Target, a Pseudomonas phage tail assembly chaperone-like domain-containing protein: MSEASNTESVVSKIATPTPESEWAAIRARRNQLLRATDYTQLPDYPVSDAQKVEVVAYRKALRAIPEQATEPSTLVWPVLPIFLK

Starting binder, a nanobody: QWQLVESGGGLVQAGGSLRLSCTASGFTLRDFVVGWYRQTAGNEREWVAAITPDGIALYADSVKGRFTISRDNAKNTVYLQMNSLKPEDTAVYYCAALRLDDDSDEDARYYWGQGTPVTVSS

In silico complex, binder last:
Amino acid sequence: MSEASNTESVVSKIATPTPESEWAAIRARRNQLLRATDYTQLPDYPVSDAQKVEVVAYRKALRAIPEQATEPSTLVWPVLPIFLK
Amino acid sequence: QWQLVESGGGLVQAGGSLRLSCTASGFTLRDFVVGWYRQTAGNEREWVAAITPDGIALYADSVKGRFTISRDNAKNTVYLQMNSLKPEDTAVYYCAALRLDDDSDEDARYYWGQGTPVTVSS
């Protein structure tokens, strides 16, 4: 029998994502997206009432992501309002 | 214990330049959005410029191309470089720092400076 081992152990030491690590990455991205829109929350920042509703809804959807009971792979990210692009 | 202090205001001729500084003590600005505002007597406070923690700069239309906001986290300071100044830029300039909790917009932390006056003479 061959004693030379081309073991999967070298390849299998490469960690695959776990649900916990996938949710940690999702929370990190969510936080980054929230922080990227924090400036819209400055006092007197010039947004219309309709634009304020849009960005508040976007941020609320982002904050809801960790509370969802869905699989990470089925997650749909909220779309950044066009006026912030 | 903690505060924002503006400096760099003064009297300058139209067409001149000033650099305003906004320095935090007692807390670090690294994770804050910092905004510059100005107010003339009898008028509402006007947003002028903002800079995100990641260094993205935003400007009111009235100052675009003339003002530049920047941050230096090592000095815990945000700057407003004001070029091509006009008499209508005369105001008291304030900086404000905002940090929102990742879980709620309702738990905002706000810090405001005392203001630095800028007068642009014609």
């Amino acid at each position: 029998m061959s004693e030379a081992s081309n073991t999967e152990s070298v390849v299998s030491k490469i960690a695959t994502p776990t649900p916990e690590s996938e949710w940690a990455a999702i929370r990190a991205r969510r936080n980054q997206l929230l922080r990227a829109t924090d400036y819209t929350q400055l006092p007197d920042y010039p947004v219309s009432d309709a634009q304020k509703v849009e960005v508040v809804a976007y941020r609320k959807a982002l904050r809801a992501i960790p509370e969802q009971a869905t699989e990470p792979s089925t997650l749909v990210w909220p779309v950044l309002p066009i006026f912030l692009k | 214990q903690w505060q924002l202090v503006e400096s760099g205001g003064g009297l300058v001729q139209a067409g001149g330049s000033l650099r305003l500084s906004c320095t935090a003590s007692g807390f670090t600005l690294r994770d804050f959005v910092v905004g510059w505002y100005r107010q003339t007597a009898g008028n509402e406070r006007e947003w002028v410029a903002a800079i995100t923690p990641d260094g993205i700069a935003l400007y009111a239309d009235s100052v675009k191309g003339r003002f530049t906001i920047s941050r230096d986290n090592a000095k815990n300071t945000v700057y407003l470089q004001m070029n091509s100044l006009k008499p209508e830029d005369t105001a008291v300039y304030y900086c404000a720092a905002l940090r929102l909790d990742d879980d709620s917009d309702e738990d905002a932390r706000y810090y405001w400076g005392q203001g630095t006056p800028v007068t642009v003479s014609s």

The site has an arginine-rich helical face (target Arg27, Arg30, Arg35, Arg59, Arg63) and a largely nonpolar patch (target Tyr39, Leu42, Pro43, Tyr45, Pro46). Binder CDR3 aspartates meet the charged face, while CDR and framework side chains cover the patch. Numbering is sequential along each chain, not by antibody convention.

All structures and effects on binding here are computed, not measured. Each candidate is built on the reference, the best design so far.

## Candidate 1

Once p.Leu100Tyr, p.Asp103Lys and p.Tyr110Arg are made, the binder is predicted to grip about as tightly as the reference. Tyr100 keeps the packing against target Asp38 and Gln41, and its backbone hydrogen-bonds to Asp38. Lys103 gives up the salt bridge to target Arg30, and Arg110 leaves target Pro43. Gains may offset losses; the reference stays.

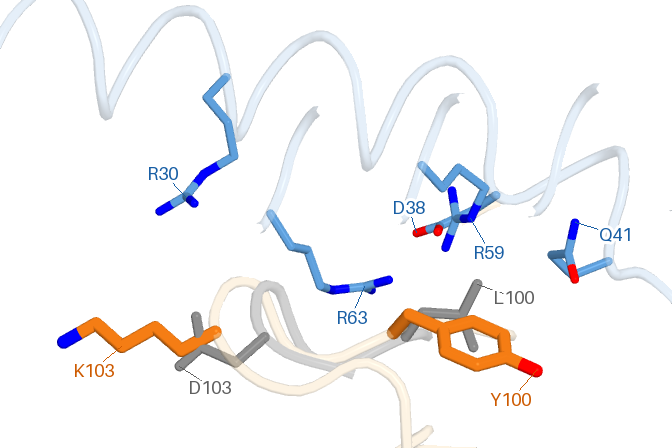
Binder p.Leu100Tyr and p.Asp103Lys (old side chains gray, new orange) with target Arg30, Asp38, Gln41 and Arg63 (blue). Only one of the repeated predictions is pictured each time, with dashes for its possible hydrogen bonds; the text follows the consensus of the predictions, so the two can differ.

## Candidate 2

Note on p.Ala50Trp, p.Asp102Ser and p.Asp103Thr: predicted binding drops sharply. The mutations remove salt-bridge partners of target Arg35 and Arg30 and put a bulky ring where alanine grazes target Leu42. No reliable pose emerges, so crowding and lost charge are only possible causes. Nothing is kept.

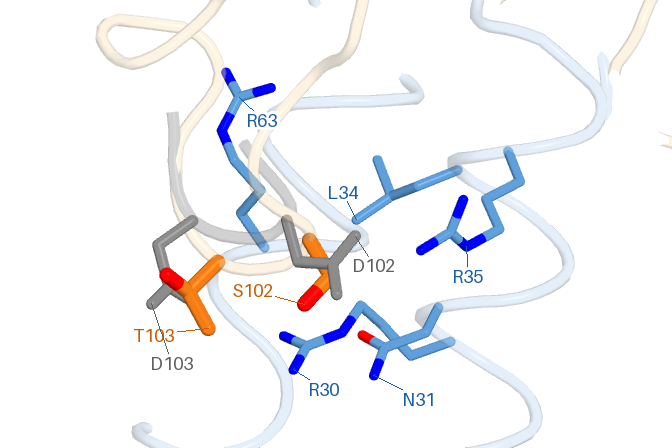
Binder p.Asp102Ser and p.Asp103Thr with target Arg30, Asn31, Arg35 and Arg63.

## Candidate 3

In the p.Ala50Val, p.Asp102Glu variant, the modelled hold on the target is essentially unchanged. Val50 rests against target Tyr39 and Leu42, suggesting room for a modest side chain. Glu102 still pairs with target Arg35 but loses hydrogen bonds to Asn31 and Arg63. The reference stands.

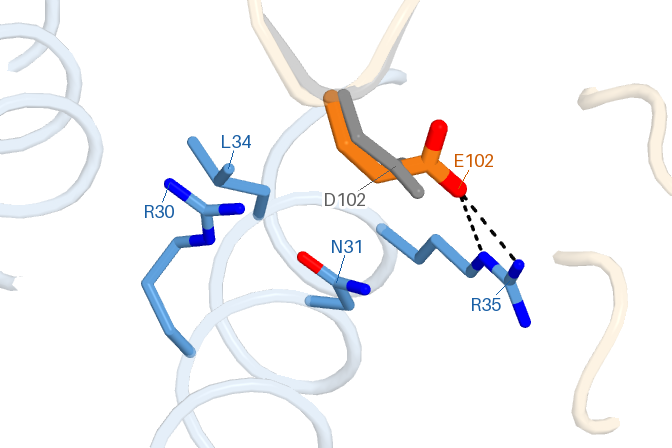
Binder p.Asp102Glu with target Arg30, Asn31, Leu34 and Arg35.

## Candidate 4

Logged p.Pro53Ser and p.Asp102Glu. Predicted affinity: improved. Ser53 only brushes target Arg35, but neighbouring binder Asp54 now packs against that arginine and takes over its salt bridge from position 102. Glu102 retains the hydrogen bonds to target Asn31 and Arg63. Removing proline may let CDR2 adjust, though that mutation is not tested alone. Both carry forward.

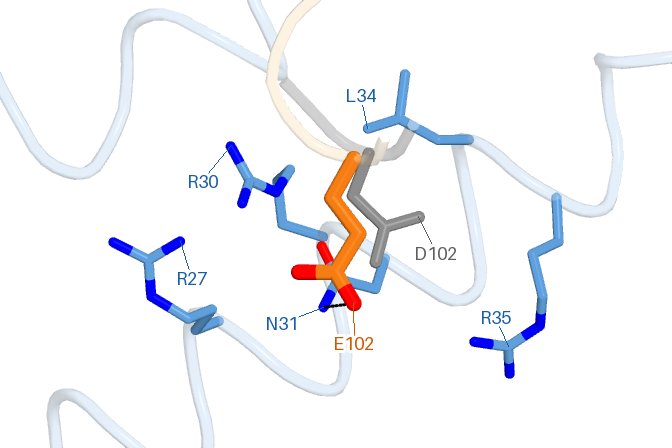
Binder p.Asp102Glu with target Arg27, Arg30, Asn31 and Arg35.

## Candidate 5

Once p.Val34Leu and p.Thr52Tyr are in the sequence, affinity is expected to be much lower. In the reference, Val34 lightly touches target Leu42, and Thr52 skims target Arg35, Ala36 and Tyr39. Larger residues may not fit, but the complex is too uncertain to tell. Neither is retained.

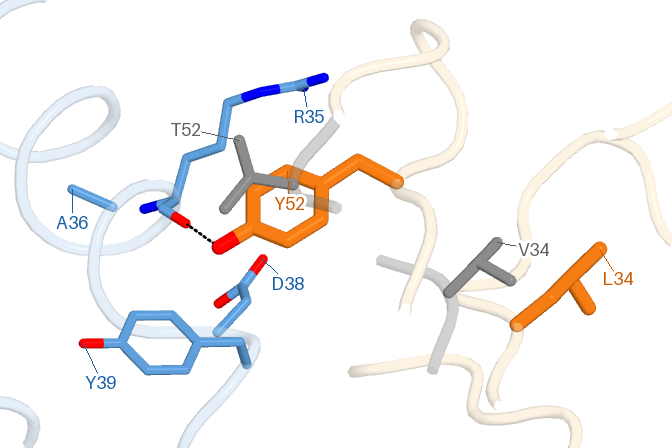
Binder p.Thr52Tyr and p.Val34Leu with target Arg35, Ala36, Asp38 and Tyr39.

## Candidate 6

The set p.Ala50Tyr and p.Asp105Tyr is predicted to underperform the reference badly. Asp105's salt bridges to target Arg59 and Arg63 are no longer possible, and there is no dependable pose to inspect. As in candidate 2, an aromatic ring at binder position 50 may crowd the nonpolar patch. Both are dropped.

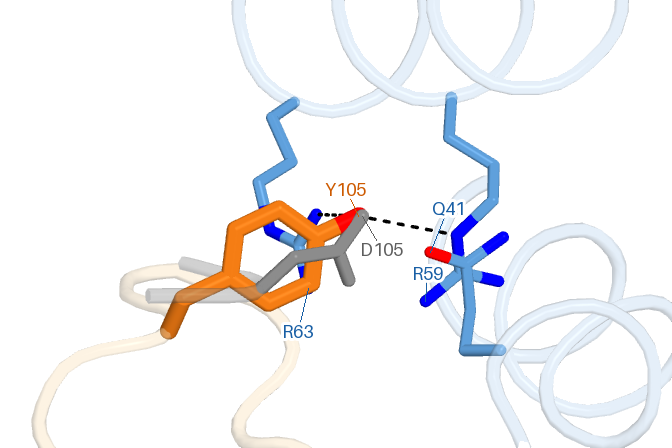
Binder p.Asp105Tyr with target Gln41, Arg59 and Arg63.

## Candidate 7

Once p.Leu98Phe and p.Tyr110Ser are made, the binder is predicted to grip more loosely than the reference. Phe98 keeps target Leu42 but trades Gln41 for Pro43. Ser110 loses both the packing against target Pro43 and a hydrogen bond that the reference makes to the Gln41 backbone. Poorer coverage here may explain the decline. Neither is kept.

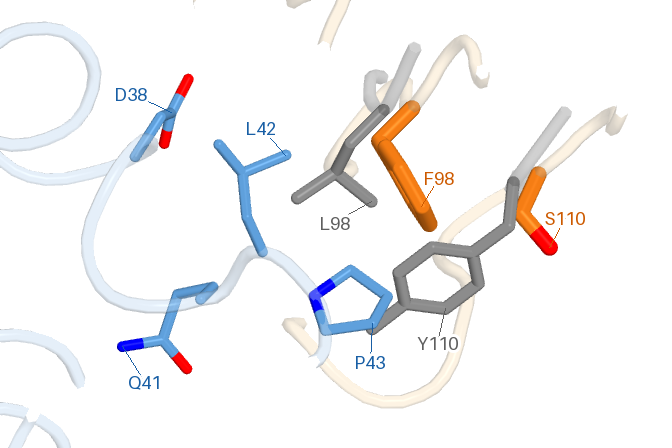
Binder p.Leu98Phe and p.Tyr110Ser with target Gln41, Leu42 and Pro43.

## Candidate 8

Note on p.Leu58His: predicted binding goes up. Like leucine, this CDR2 histidine lies against target Tyr39, and its flat ring may suit an aromatic partner better. Binder framework Arg45 also gains a salt bridge to target Asp44, so the benefit could be partly indirect. This becomes the reference.

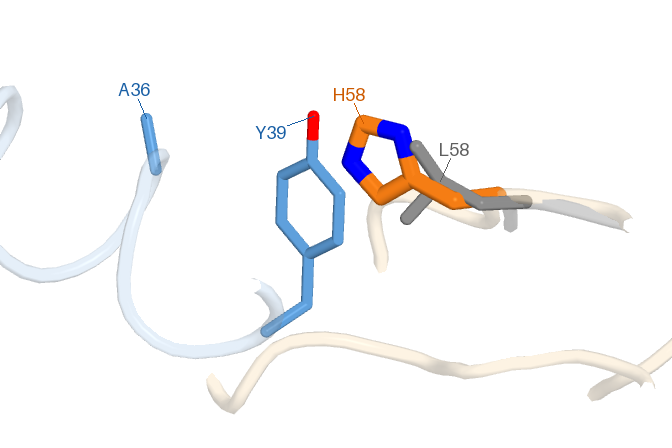
Binder p.Leu58His with target Ala36 and Tyr39.

## Candidate 9

In the p.Asp105Tyr variant, the computed hold is about the same. Tyr105 replaces salt bridges to target Arg59 and Arg63 with packing against Arg63, while binder Asp103 picks up target Arg27. This tolerance points toward p.Ala50Tyr as the likelier problem in candidate 6. The reference keeps Asp105.

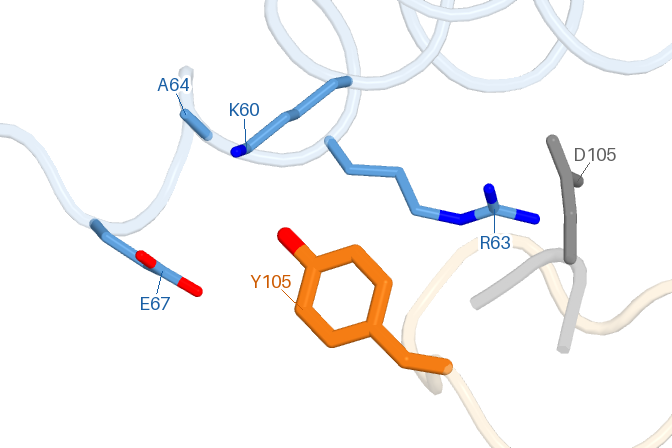
Binder p.Asp105Tyr, with the old binder overlaid on the new pose, beside target Lys60, Arg63, Ala64 and Glu67.

## Candidate 10

Logged p.Asp101Glu, p.Asp103Glu and p.Tyr110Leu. Predicted affinity: improved. Whereas the reference's Asp103 only grazes target Arg63, Glu103 forms salt bridges with target Arg27 and Arg30, plausibly through its longer reach. Glu101 keeps its backbone hydrogen bond to target Arg63. Leu110 still covers target Pro43 but loses the hydrogen bond to Gln41. All three carry forward, their separate contributions unresolved.

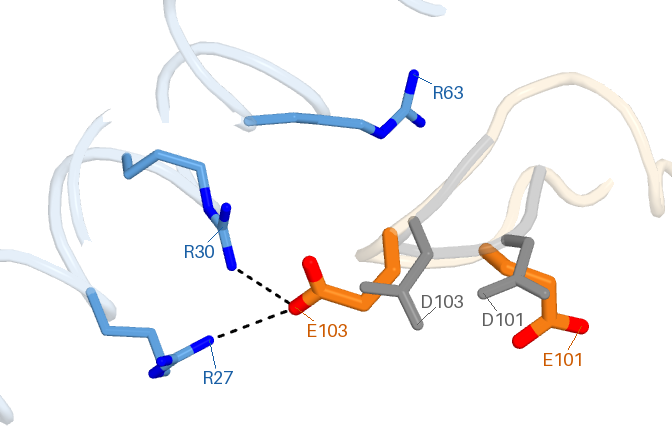
Binder p.Asp103Glu and p.Asp101Glu with target Arg27, Arg30 and Arg63.

## Candidate 11

With p.Val34Met and p.Asp105Glu in the sequence, expected affinity is roughly unchanged. Met34, like valine, hardly reaches target Leu42. Glu105 pairs with target Arg63 but not Arg59, again suggesting that the Arg59 bridge is dispensable. The reference remains.

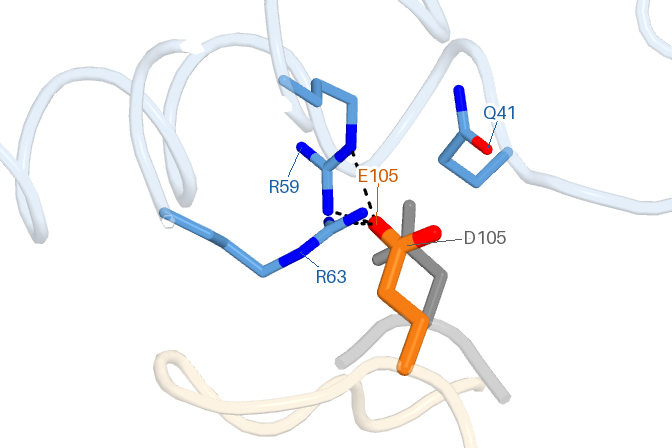
Binder p.Asp105Glu with target Gln41, Arg59 and Arg63.

## Candidate 12

The single mutation p.Gly35Tyr is predicted to fall far below the reference. The new CDR1 ring contacts target Tyr39 and Leu42 and hydrogen-bonds to the Tyr39 backbone. However, binder Val33 loses target Leu42, and binder Tyr37 shifts from target Pro43 to neighbouring residues. The added bulk seems to displace a better arrangement. Gly35 stays.

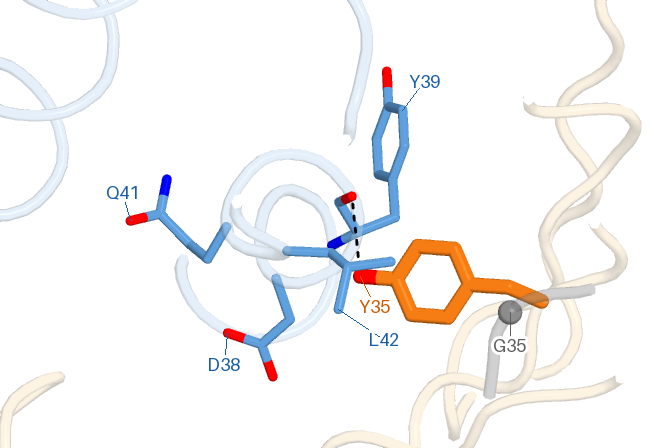
Binder p.Gly35Tyr with target Asp38, Tyr39, Gln41 and Leu42.

## Candidate 13

Once p.Ser53Tyr and p.Glu103Gln are made, the modelled grip is looser than the reference's. Tyr53 gains contacts with target Arg35 and Asp38, but binder Asp54 loses that arginine. Neutral Gln103 gives up the bridges to target Arg27 and Arg30, bonding to Arg63 through its backbone instead. The lost charge pairs probably outweigh the gains. Neither carries forward.

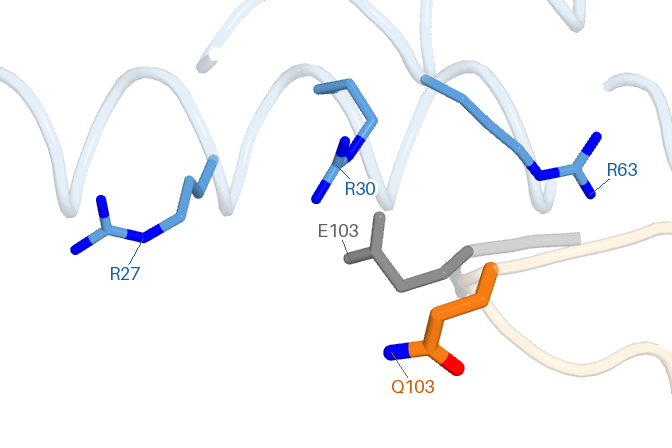
Binder p.Glu103Gln with target Arg27, Arg30 and Arg63.

## Candidate 14

Note on p.Glu102Thr and p.Asp105Trp: predicted binding stays about level. Thr102 loses the hydrogen bond to target Asn31 but packs against it and Leu34, keeping its backbone bond to Arg63. Trp105 lies against target Arg63, perhaps compensating for its lost salt bridges. The reference is unchanged.

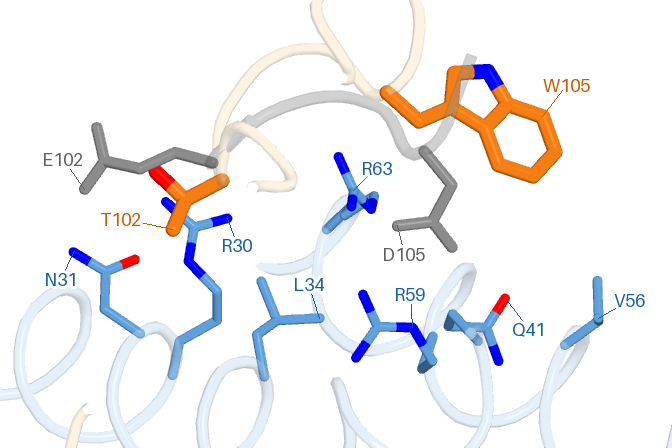
Binder p.Glu102Thr and p.Asp105Trp with target Asn31, Leu34, Arg59 and Arg63.

## Candidate 15

In the p.Leu98Pro, p.Leu100Val, p.Glu102Thr variant, the predicted hold is far weaker. Pro98 and Val100 both lose target Gln41, Thr102 loses target Asn31, and binder Glu103 loses target Arg27. Since candidate 14 tolerates Thr102, suspicion falls on the leucine replacements, which shorten the side chains and may reshape CDR3. None is kept.

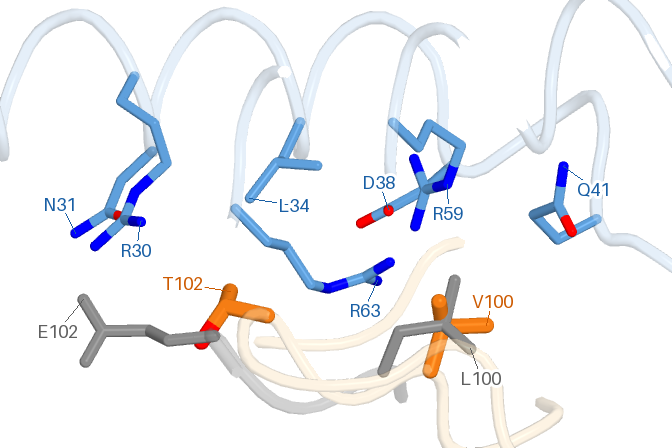
Binder p.Glu102Thr and p.Leu100Val with target Asn31, Asp38, Gln41 and Arg63.

## Candidate 16

Logged p.Gly35Val and p.Thr52Met. Predicted affinity: much worse. Light contacts become firm packing, Val35 against target Leu42 and Met52 against target Ala36, Asp38 and Tyr39. Meanwhile, binder Val33 loses target Asp38 and Leu42. This resembles the displacement in candidate 12, though either mutation could contribute. Both are dropped.

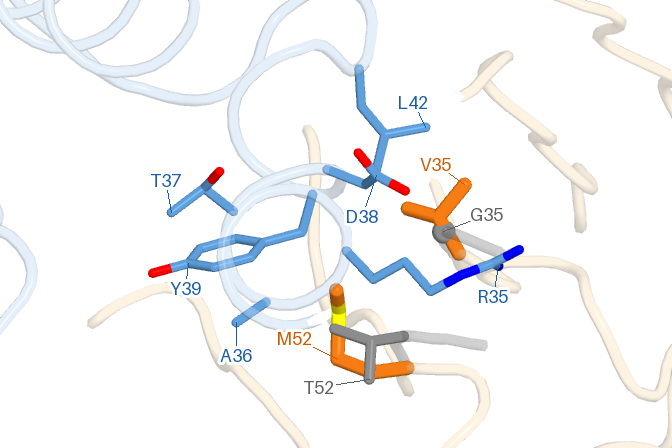
Binder p.Thr52Met and p.Gly35Val with target Ala36, Asp38, Tyr39 and Leu42.

## Overall best

Candidate 10 ranks highest: QWQLVESGGGLVQAGGSLRLSCTASGFTLRDFVVGWYRQTAGNEREWVAAITSDGIAHYADSVKGRFTISRDNAKNTVYLQMNSLKPEDTAVYYCAALRLEEESDEDARLYWGQGTPVTVSS

It carries p.Pro53Ser, p.Leu58His, p.Asp101Glu, p.Asp102Glu, p.Asp103Glu and p.Tyr110Leu. Its interface is confidently modelled, and its predicted binding is far better than the starting design's.

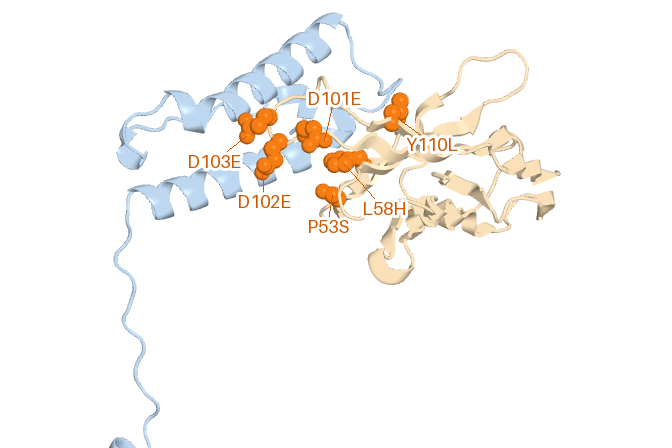
The final complex, target pale blue and binder pale orange, with side chains that differ from the start as orange spheres.

## What this target wants

Against the target's arginines, the predictions favor well-placed acids: binder Glu103 for target Arg27 and Arg30, and binder Asp54, with serine beside it, for target Arg35. Binder positions 101 and 102 hold target Arg63 through their backbones. Charge seems less important at binder 102 and 105, and 105 tolerates aromatic rings.

Across target Asp38 to Pro46, the predictions favor keeping the aliphatic packing of binder Val33, Leu98, Leu100 and Leu110 and the framework aromatics Tyr37, Trp47 and Trp112. Binder His58 is preferred to leucine against target Tyr39, and binder Arg45 pairs with target Asp44.

The predictions also favor leaving binder position 35 as glycine. With less certainty, because the mutations come in groups, they argue against bulky residues at binder 50 and 52 and against shortening Leu98 and Leu100. Extra contacts at this site appear not to help when they displace existing ones.